# Reshaping a nanobody's interface with RsfS

The starting design is a nanobody (VHH) modelled against the ribosomal silencing factor RsfS from Actinomycetota. Every structure and binding outcome here comes from computation, and none from experiment.

Target sequence: MPATKKAIEVANIAAAAAAEKLAENIIALDVTEPMPLTDVFLLASGRNERQVAAIADEIELKLHEAGIKYLRREGKETGRWILLDFGDVICHVMHEEDRMYYSLERLWKDCPVVKLDAVPTA

Starting design: DVQLVESGGGLVQAGGSLRLSCAASGFTFDKGITYWGRQAPGKGREWVSGIISPGDIEAYASSVKGRFTISRDNAKNTLYLQMNNLKPEDTALYYCARYVRSRRTGEAYDYWGQGTQVTVSS

Predicted starting complex, target first:
């Protein structure tokens, strides 16, 4: 079953928030096939730890303003890979070097890309 | 040096259970993607299950979803695969793996162990 409309709406809010803080390589993946509890991964990159934190903070703020609170937030110790878990949507905000190094997209390269209003398609 | 050593394979009757272990050295399972793959005789490699840290986010191939559970123990630096309700088609060499990309060259690396054989008799 594909990602729900609600999950896509959450992902769109998060993507807009990430774009507001000039995140790079914003992509959303429909991970409903491989994952038991999550519909969408949102991935976004920052150039440094401060920008990574700012992106994550903006995602959290904008979703909170929409009435959506995270279930957990992880990765604040280093500020290089911050995870925000909203249940149906998980946001990975990563330093660009770690985004490349860990290559999360490779594991789910066959998952459909979710079209995001805030990120133009090629 | 990165090393991955799998254990826990064996011969089991259909419907049975096994727990595979993967001990790591040279890196820790606390960041990035690590996964189990398998290769049946005369077939290509098949991705089975992965876990992402931070967050301990689990993913599964559709063929094993609901039957297999991936986990890790950071204190022992060990990845596990609990396999329940095994079927003859699960017969394969099971290996754990880690995918990264060099920060210096951008080249992709897969590290994997030699594997542990699982044979499921009907």
């Amino acid at each position: 079953m594909p990602a729900t409309k609600k999950a896509i709406e959450v992902a769109n809010i998060a993507a807009a928030a990430a774009a507001e803080k000039l995140a790079e390589n914003i992509i959303a993946l429909d991970v409903t096939e491989p994952m038991p509890l999550t519909d969408v991964f949102l991935l976004a990159s920052g150039r440094n730890e401060r920008q990574v934190a700012a992106i994550a903070d903006e995602i959290e703020l904008k979703l909170h303003e929409a009435g959506i609170k995270y279930l957990r937030r992880e990765g604040k110790e280093t500020g290089r890979w911050i995870l925000l878990d909203f249940g149906d949507v998980i946001c990975h905000v990563m330093h660009e070097e770690d985004r490349m190094y860990y290559s999360l997209e490779r594991l789910w390269k066959d998952c459909p890309v979710v079209k995001l209003d805030a990120v133009p398609t090629a | 040096d990165v090393q991955l050593v799998e254990s826990g394979g064996g011969l089991v009757q259909a419907g049975g259970s096994l727990r595979l272990s993967c001990a790591a050295s040279g890196f820790t399972f606390d960041k990035g993607i690590t996964y189990w793959g398998r290769q049946a005789p005369g077939k290509g490699r098949e991705w089975v299950s992965g876990i992402i840290s931070p967050g301990d986010i689990e993913a599964y191939a559709s063929s094993v979803k609901g039957r297999f559970t991936i986990s890790r123990d950071n204190a022992k630096n060990t990845l596990y695969l609990q396999m329940n309700n095994l079927k003859p088609e699960d017969t394969a060499l099971y290996y754990c793996a880690r995918y990264v990309r060099s920060r210096r060259t951008g080249e992709a690396y897969d590290y994997w162990g030699q594997g542990t054989q699982v044979t499921v008799s009907s």

Residues are numbered sequentially along each chain, with no antibody numbering scheme. The binder's CDR2 lies on a hydrophobic patch, where I52, P54 and I57 together cover target M35, F41, W81, L83, I90 and W108. CDR1 meets target Y102, L104, L107 and W108, while CDR3 follows the largely helical stretch from target D98 to R106. Binder framework residues Y60 and K65 hydrogen-bond to the backbone of the target loop around P34.

Each design is built on the best so far, called the incumbent, and compared with it.

## The rim of the interface

The first design makes the edit S53F in CDR2, where serine only grazes target W81. This edit is predicted to have a neutral influence on binding, so the starting design stays. The phenylalanine also just brushes W81, which suggests that the extra hydrophobic surface finds little to cover.

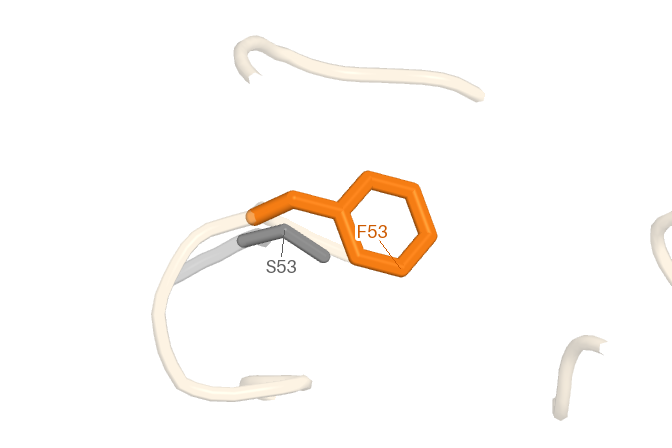
S53F has no target residue near enough to draw; close-ups show the old side chain in gray, the new one in orange and target residues in blue. These views use one predicted model apiece and draw its polar contacts as dashes; the text follows the consensus of the predictions, so the two can differ.

R103G removes a CDR3 arginine that forms a salt bridge with target D98, rests on Y101 and sits near the like charge of R80. With this edit, the modelled complex seems just as tightly bound, and the incumbent stands. Glycine merely skims target M100. Relief of the charge repulsion may offset the lost contacts.

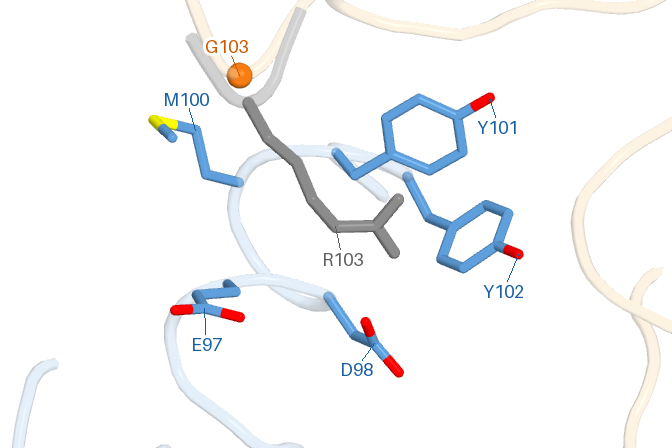
R103G is shown with target E97, D98, M100, Y101 and Y102.

E58D shortens a CDR2 side chain in faint contact with target P34, M35 and P36. The design is predicted to be on par with the incumbent and is not kept. Aspartate retains the charge and the same faint contacts, and binder W47 leaves target P34 at no evident cost.

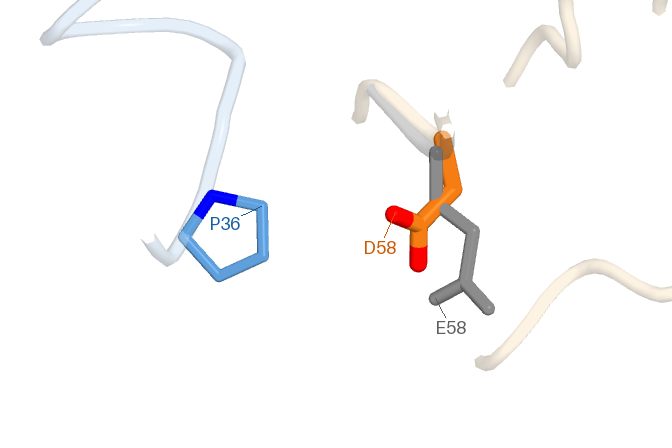
E58D is shown beside target P36.

## The strand face and its surroundings

I57L alters a CDR2 residue that lies against target M35, F41, L83 and I90. This edit is predicted to favor binding, and the design becomes the incumbent. Leucine gives up M35 but holds the other three, all on strands, while binder R101 gains packing against target S103. The two side chains are isomers, so the gain probably comes from shape: leucine branches farther from the backbone and may settle more comfortably.

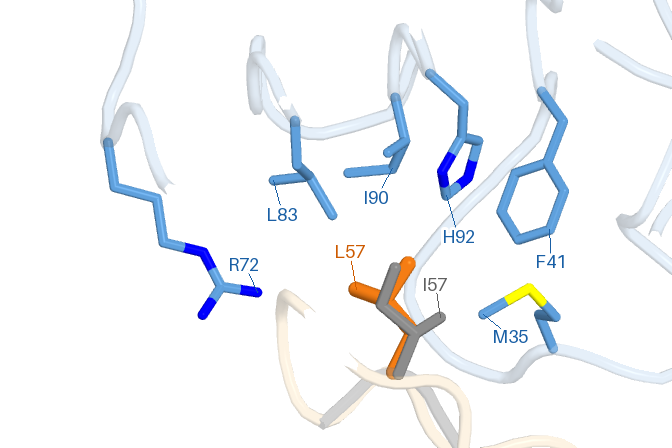
I57L is shown among target M35, F41, R72, L83, I90 and H92.

K31L replaces a CDR1 lysine that leans on target Y102. In the model, the complex seems about as tightly bound as before, so lysine stays. Leucine reaches target W81 as well as Y102, but that added contact is apparently too little to matter.

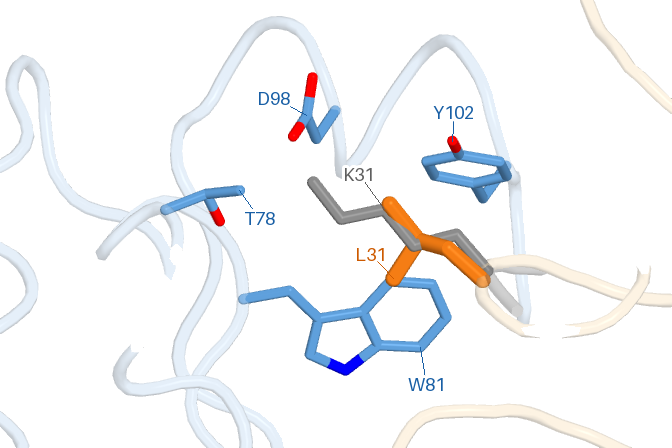
K31L is shown with target T78, W81, D98 and Y102.

G55Y adds a ring to the CDR2 position whose backbone hydrogen-bonds to target R72 and E74. The prediction is a far poorer binder than the incumbent, and the edit is dropped. The design cannot be placed reliably on the target, so there are no new contacts to read. A backbone that approaches so closely may leave no room for a side chain.

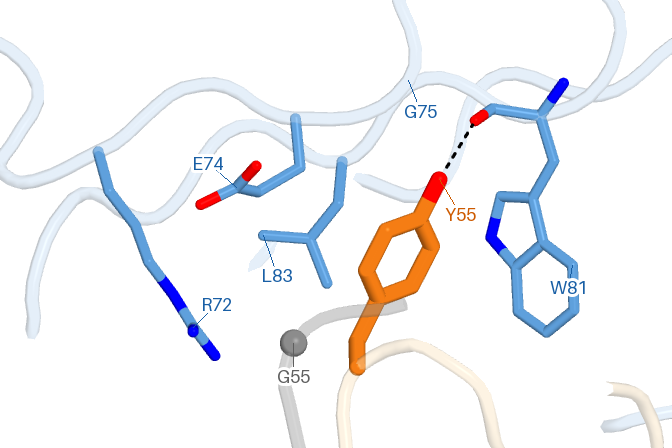
G55Y is shown with target R72, E74, G75, W81 and L83.

P54T changes the neighboring proline, which sits against target W81. This edit is computed to disfavor binding strongly, and proline remains. No dependable binding geometry emerges. Proline plausibly both shapes the turn and offers a nonpolar ring to the tryptophan, and threonine would do neither as well.

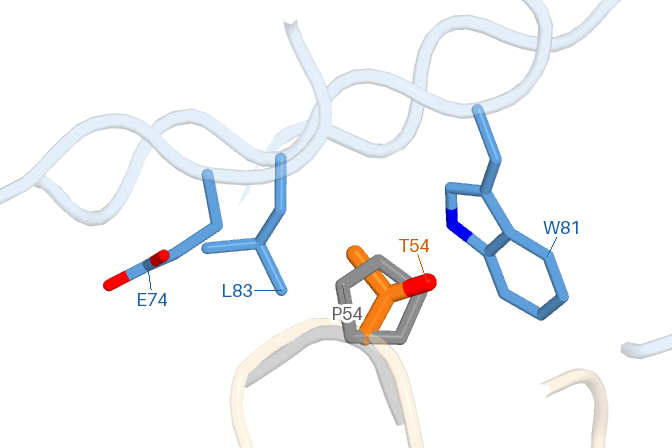
P54T is shown with target E74, W81 and L83.

K31I/G55V/R98V edits all three CDRs. In the incumbent, K31 rests on target Y102, G55 bonds to target R72 and E74, and R98 only brushes target Y102. With these edits, the modelled complex seems far more loosely bound, and none is retained. Its arrangement is too uncertain to interpret. G55V is a suspect, given the tyrosine result, but its effect is not isolated.

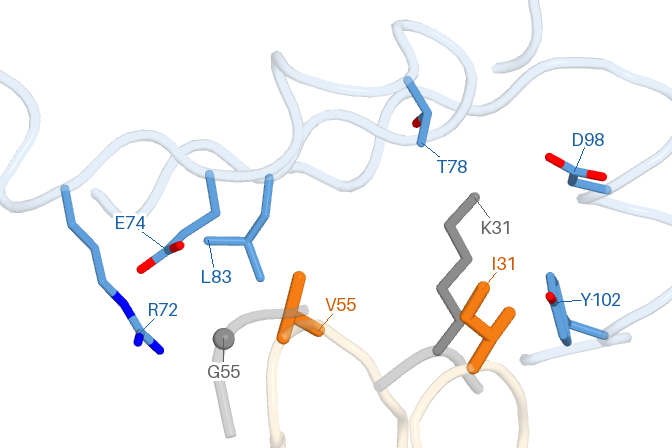
G55V and K31I are shown with target R72, E74, T78, L83, D98 and Y102.

L57G strips away the side chain covering target F41, L83 and I90. This design is expected to bind more poorly than the incumbent, which keeps its leucine. Glycine makes only a glancing contact with target M35. Binder K65 picks up target P36, but that probably cannot make up for the uncovered hydrophobic patch.

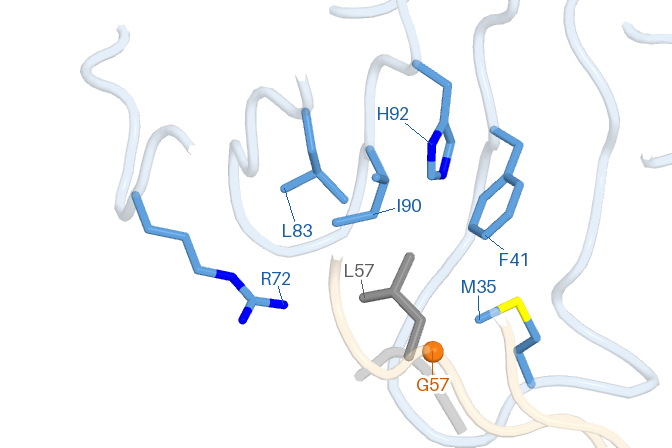
L57G is shown among target M35, F41, R72, L83, I90 and H92.

I52L/L57I/Y99N changes three packing residues. Binder I52 touches target F41, W81 and W108, L57 covers the strand patch, and Y99 lies on target S103, R106 and L107. Together the edits are predicted to disfavor binding and are set aside. L52 adds target L104, I57 trades target L83 for M35, and N99 holds only target R106. Binder Y60 also loses target P36. Undoing I57L and removing the tyrosine ring could both contribute.

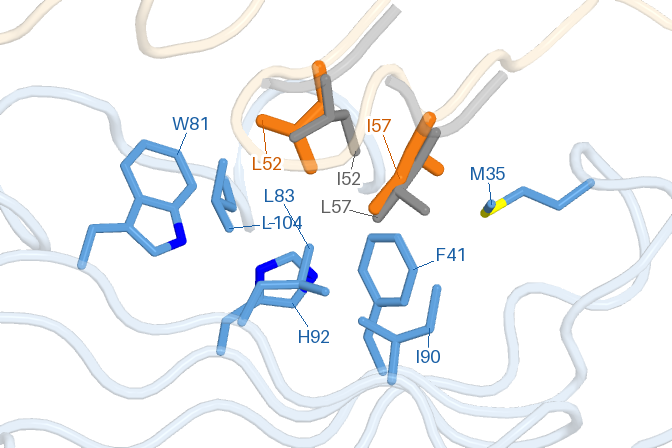
L57I and I52L are shown with target M35, F41, W81, L83, I90, H92 and L104.

L57V puts a smaller hydrophobic residue where leucine meets target F41, L83 and I90. The computed complex seems much more loosely bound, and leucine is retained. The model finds no convincing placement for this design. Valine's short, beta-branched side chain may fit the patch badly, but lost bulk cannot explain why it fares worse than glycine.

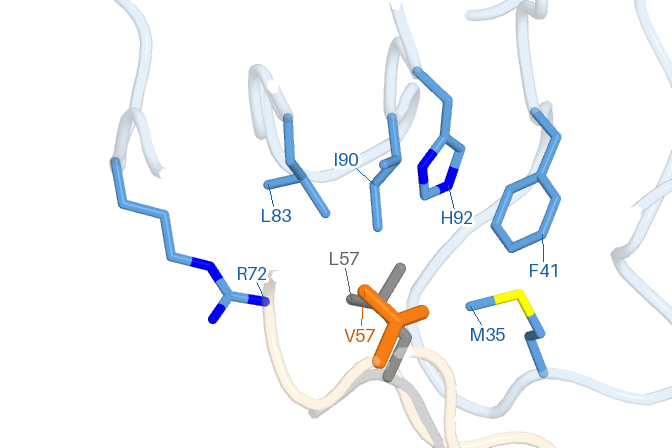
L57V is shown among target M35, F41, R72, L83, I90 and H92.

G32I/P54Y/A59R enlarges three compact binder residues. G32 lightly touches target W81 and Y102, P54 rests on target W81, and A59 fits against target P34 and W108. The result is predicted to be a far poorer binder than the incumbent and is discarded. With no trustworthy pose, crowding is only a guess, and no single edit can take the blame.

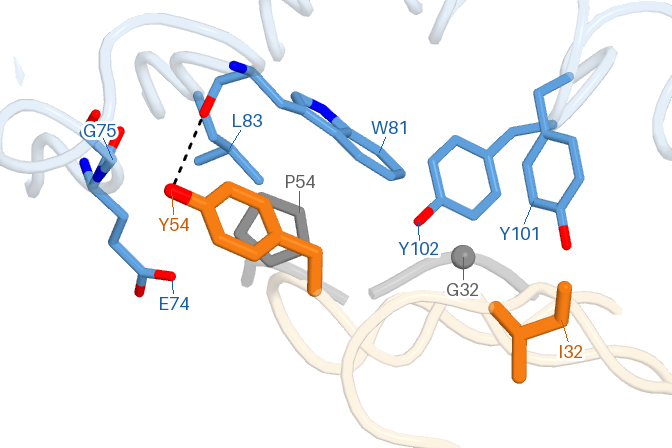
P54Y and G32I are shown with target E74, G75, W81, L83, Y101 and Y102.

## The helical stretch

V100S makes a CDR3 residue polar where it lies against target Y101. This edit is predicted to disfavor binding, so valine stays. Serine hardly reaches Y101. Binder R101 loses its backbone-to-backbone hydrogen bond with that tyrosine, though it gains packing there and a bond to the backbone of target M100. Binder R103 also loses its salt bridge to target D98. The cost may therefore lie in how the whole loop resettles.

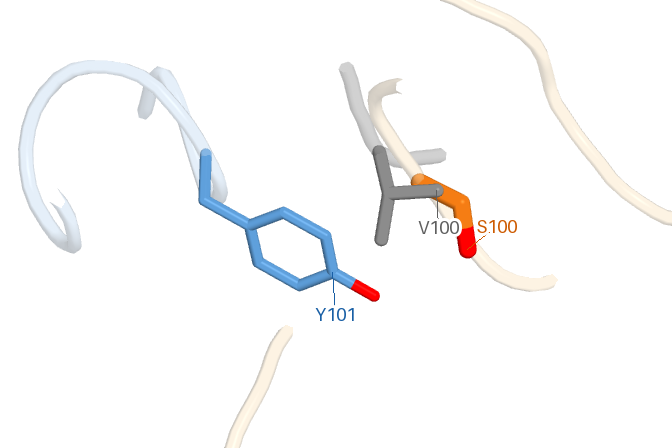
V100S is shown beside target Y101.

I33W enlarges a CDR1 residue that contacts target L104 and L107 in the incumbent. With this edit, the predicted complex seems just as tightly bound, and isoleucine is kept. Tryptophan touches target L107 and W108, apparently exchanging one hydrophobic contact for another of similar worth.

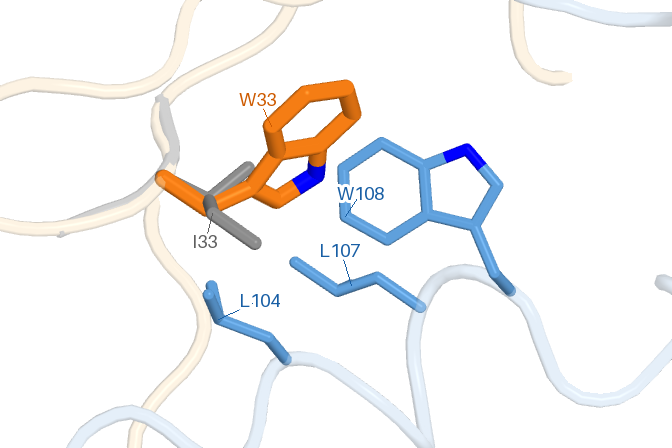
I33W is shown with target L104, L107 and W108.

R101T replaces a CDR3 arginine that pairs backbones with target Y101 and both touches and hydrogen-bonds to target S103. The design is predicted to be a better binder and becomes the incumbent. Threonine preserves the backbone pairing, adds hydrogen bonds to target R106 and the backbones of M100 and Y101, and nestles against Y101 and R106. Binder P54 also gains contact with target E74 and L83. A hydroxyl held close to the main chain seems well suited to these polar groups, and removing a positive charge near target R106 may help.

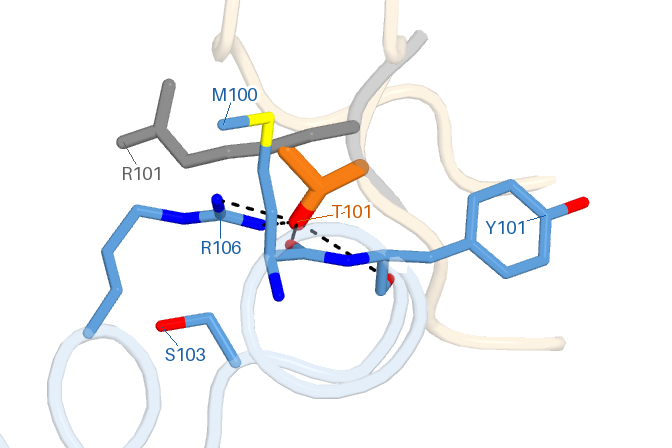
R101T is shown with target M100, Y101, S103 and R106.

K31Y/V100G/R104D combines edits in CDR1 and CDR3. Binder K31 rests on target Y102 and V100 on target Y101, while R104 has no lasting contact. The combination is predicted to favor binding, and all three edits enter the incumbent. Y31 spreads across target T78, W81, D98 and Y102 and hydrogen-bonds to D98. G100 scarcely meets target Y101, and D104 finds no steady partner. Elsewhere, binder W47 gains target L107 and Y99 gains target Y102, while I33 loses target L104. The tyrosine's ring and hydroxyl suit this mixed aromatic and polar surface, but the credit belongs to the set.

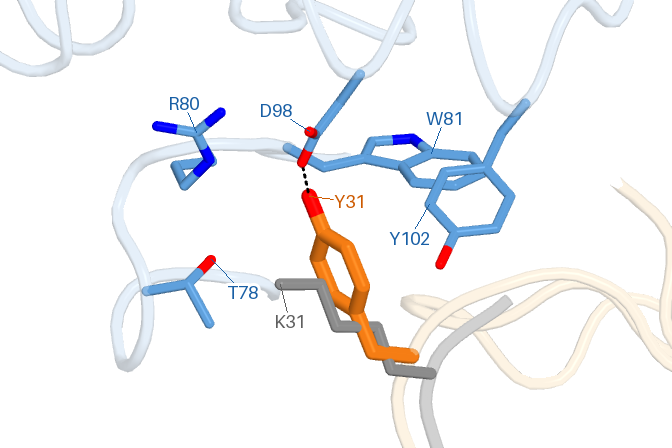
K31Y is shown with target T78, R80, W81, D98 and Y102.

## Backbone contacts in CDR3 and CDR2

T101R restores arginine where threonine bonds to target M100, Y101 and R106. The modelled complex seems far more loosely bound, so threonine stays. Arginine touches and hydrogen-bonds to target Y101, but the backbone pairing and the bonds to M100 and R106 are gone. Added packing by binder I33 and I52 does not compensate. This supports the value of threonine's network, and the newer edits, including the adjacent glycine, may explain why the loss exceeds the earlier gain.

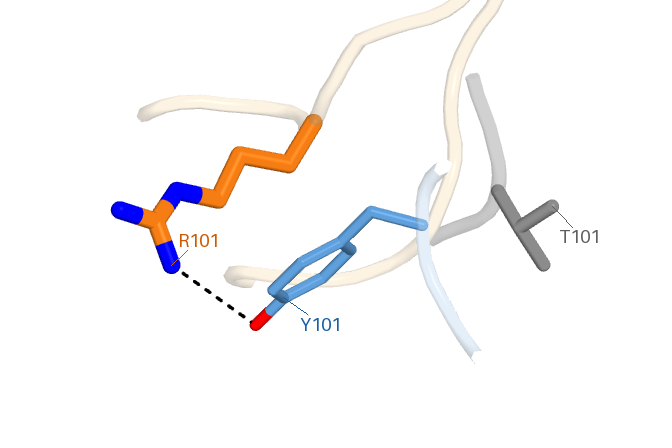
T101R is shown beside target Y101, with the old binder laid onto the new pose.

G55A adds just a methyl group where the binder's backbone bonds to target R72 and E74. This design is predicted to bind far more poorly than the incumbent, and glycine remains. Alanine contacts target E74 and L83 and keeps the bond to R72, but the bond to E74 disappears, as does binder P54's packing on E74. As with tyrosine, and possibly valine, a side chain here seems to disturb a turn that needs glycine's small size or backbone freedom.

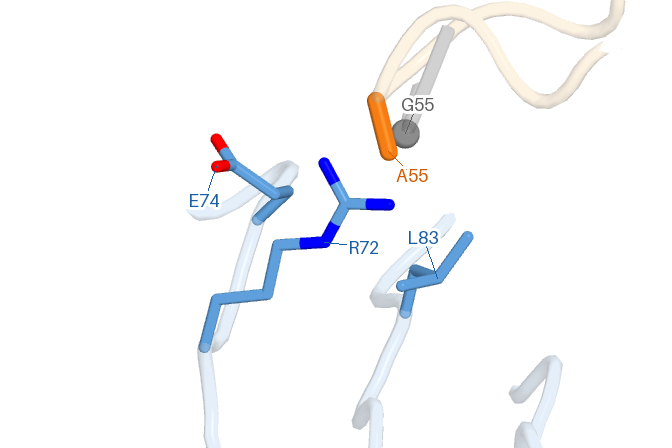
G55A is shown with target R72, E74 and L83.

## What RsfS wants from a binder

The best design overall carries K31Y/I57L/V100G/R101T/R104D. It is predicted to bind far better than the starting design, and its interface is modelled with confidence.

Final design: DVQLVESGGGLVQAGGSLRLSCAASGFTFDYGITYWGRQAPGKGREWVSGIISPGDLEAYASSVKGRFTISRDNAKNTLYLQMNNLKPEDTALYYCARYGTSRDTGEAYDYWGQGTQVTVSS

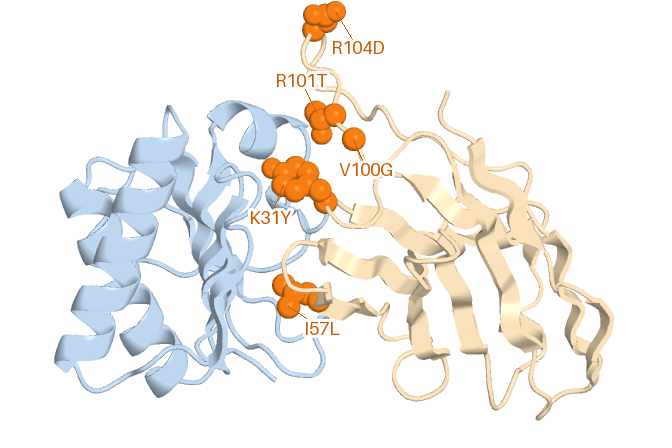
The whole final complex is shown with the target in pale blue, the binder in pale orange and side chains that differ from the start as orange spheres.

On the strand face, the predictions favor closely fitted hydrophobic side chains. Leucine is the best residue tried at binder position 57, over target F41, L83 and I90, with binder I52 and P54 alongside on target W81. Glycine at binder position 55 lets the backbone bond to target R72 and E74.

Along the helical stretch, they favor a short hydrogen-bonding residue, threonine, at binder position 101. Tyrosine at binder position 31 spans target W81, D98 and Y102, although it is tested only together with V100G and R104D. Binder I33, W47 and Y99 gather on target L107, and framework residues Y60 and K65 hold the target loop around P34.

The predictions argue against adding a side chain at binder position 55, shrinking L57, replacing P54, putting serine at 100 or returning arginine to 101. They show no clear reward for extra aromatic bulk at binder positions 33 and 53, or for shortening E58 or R103.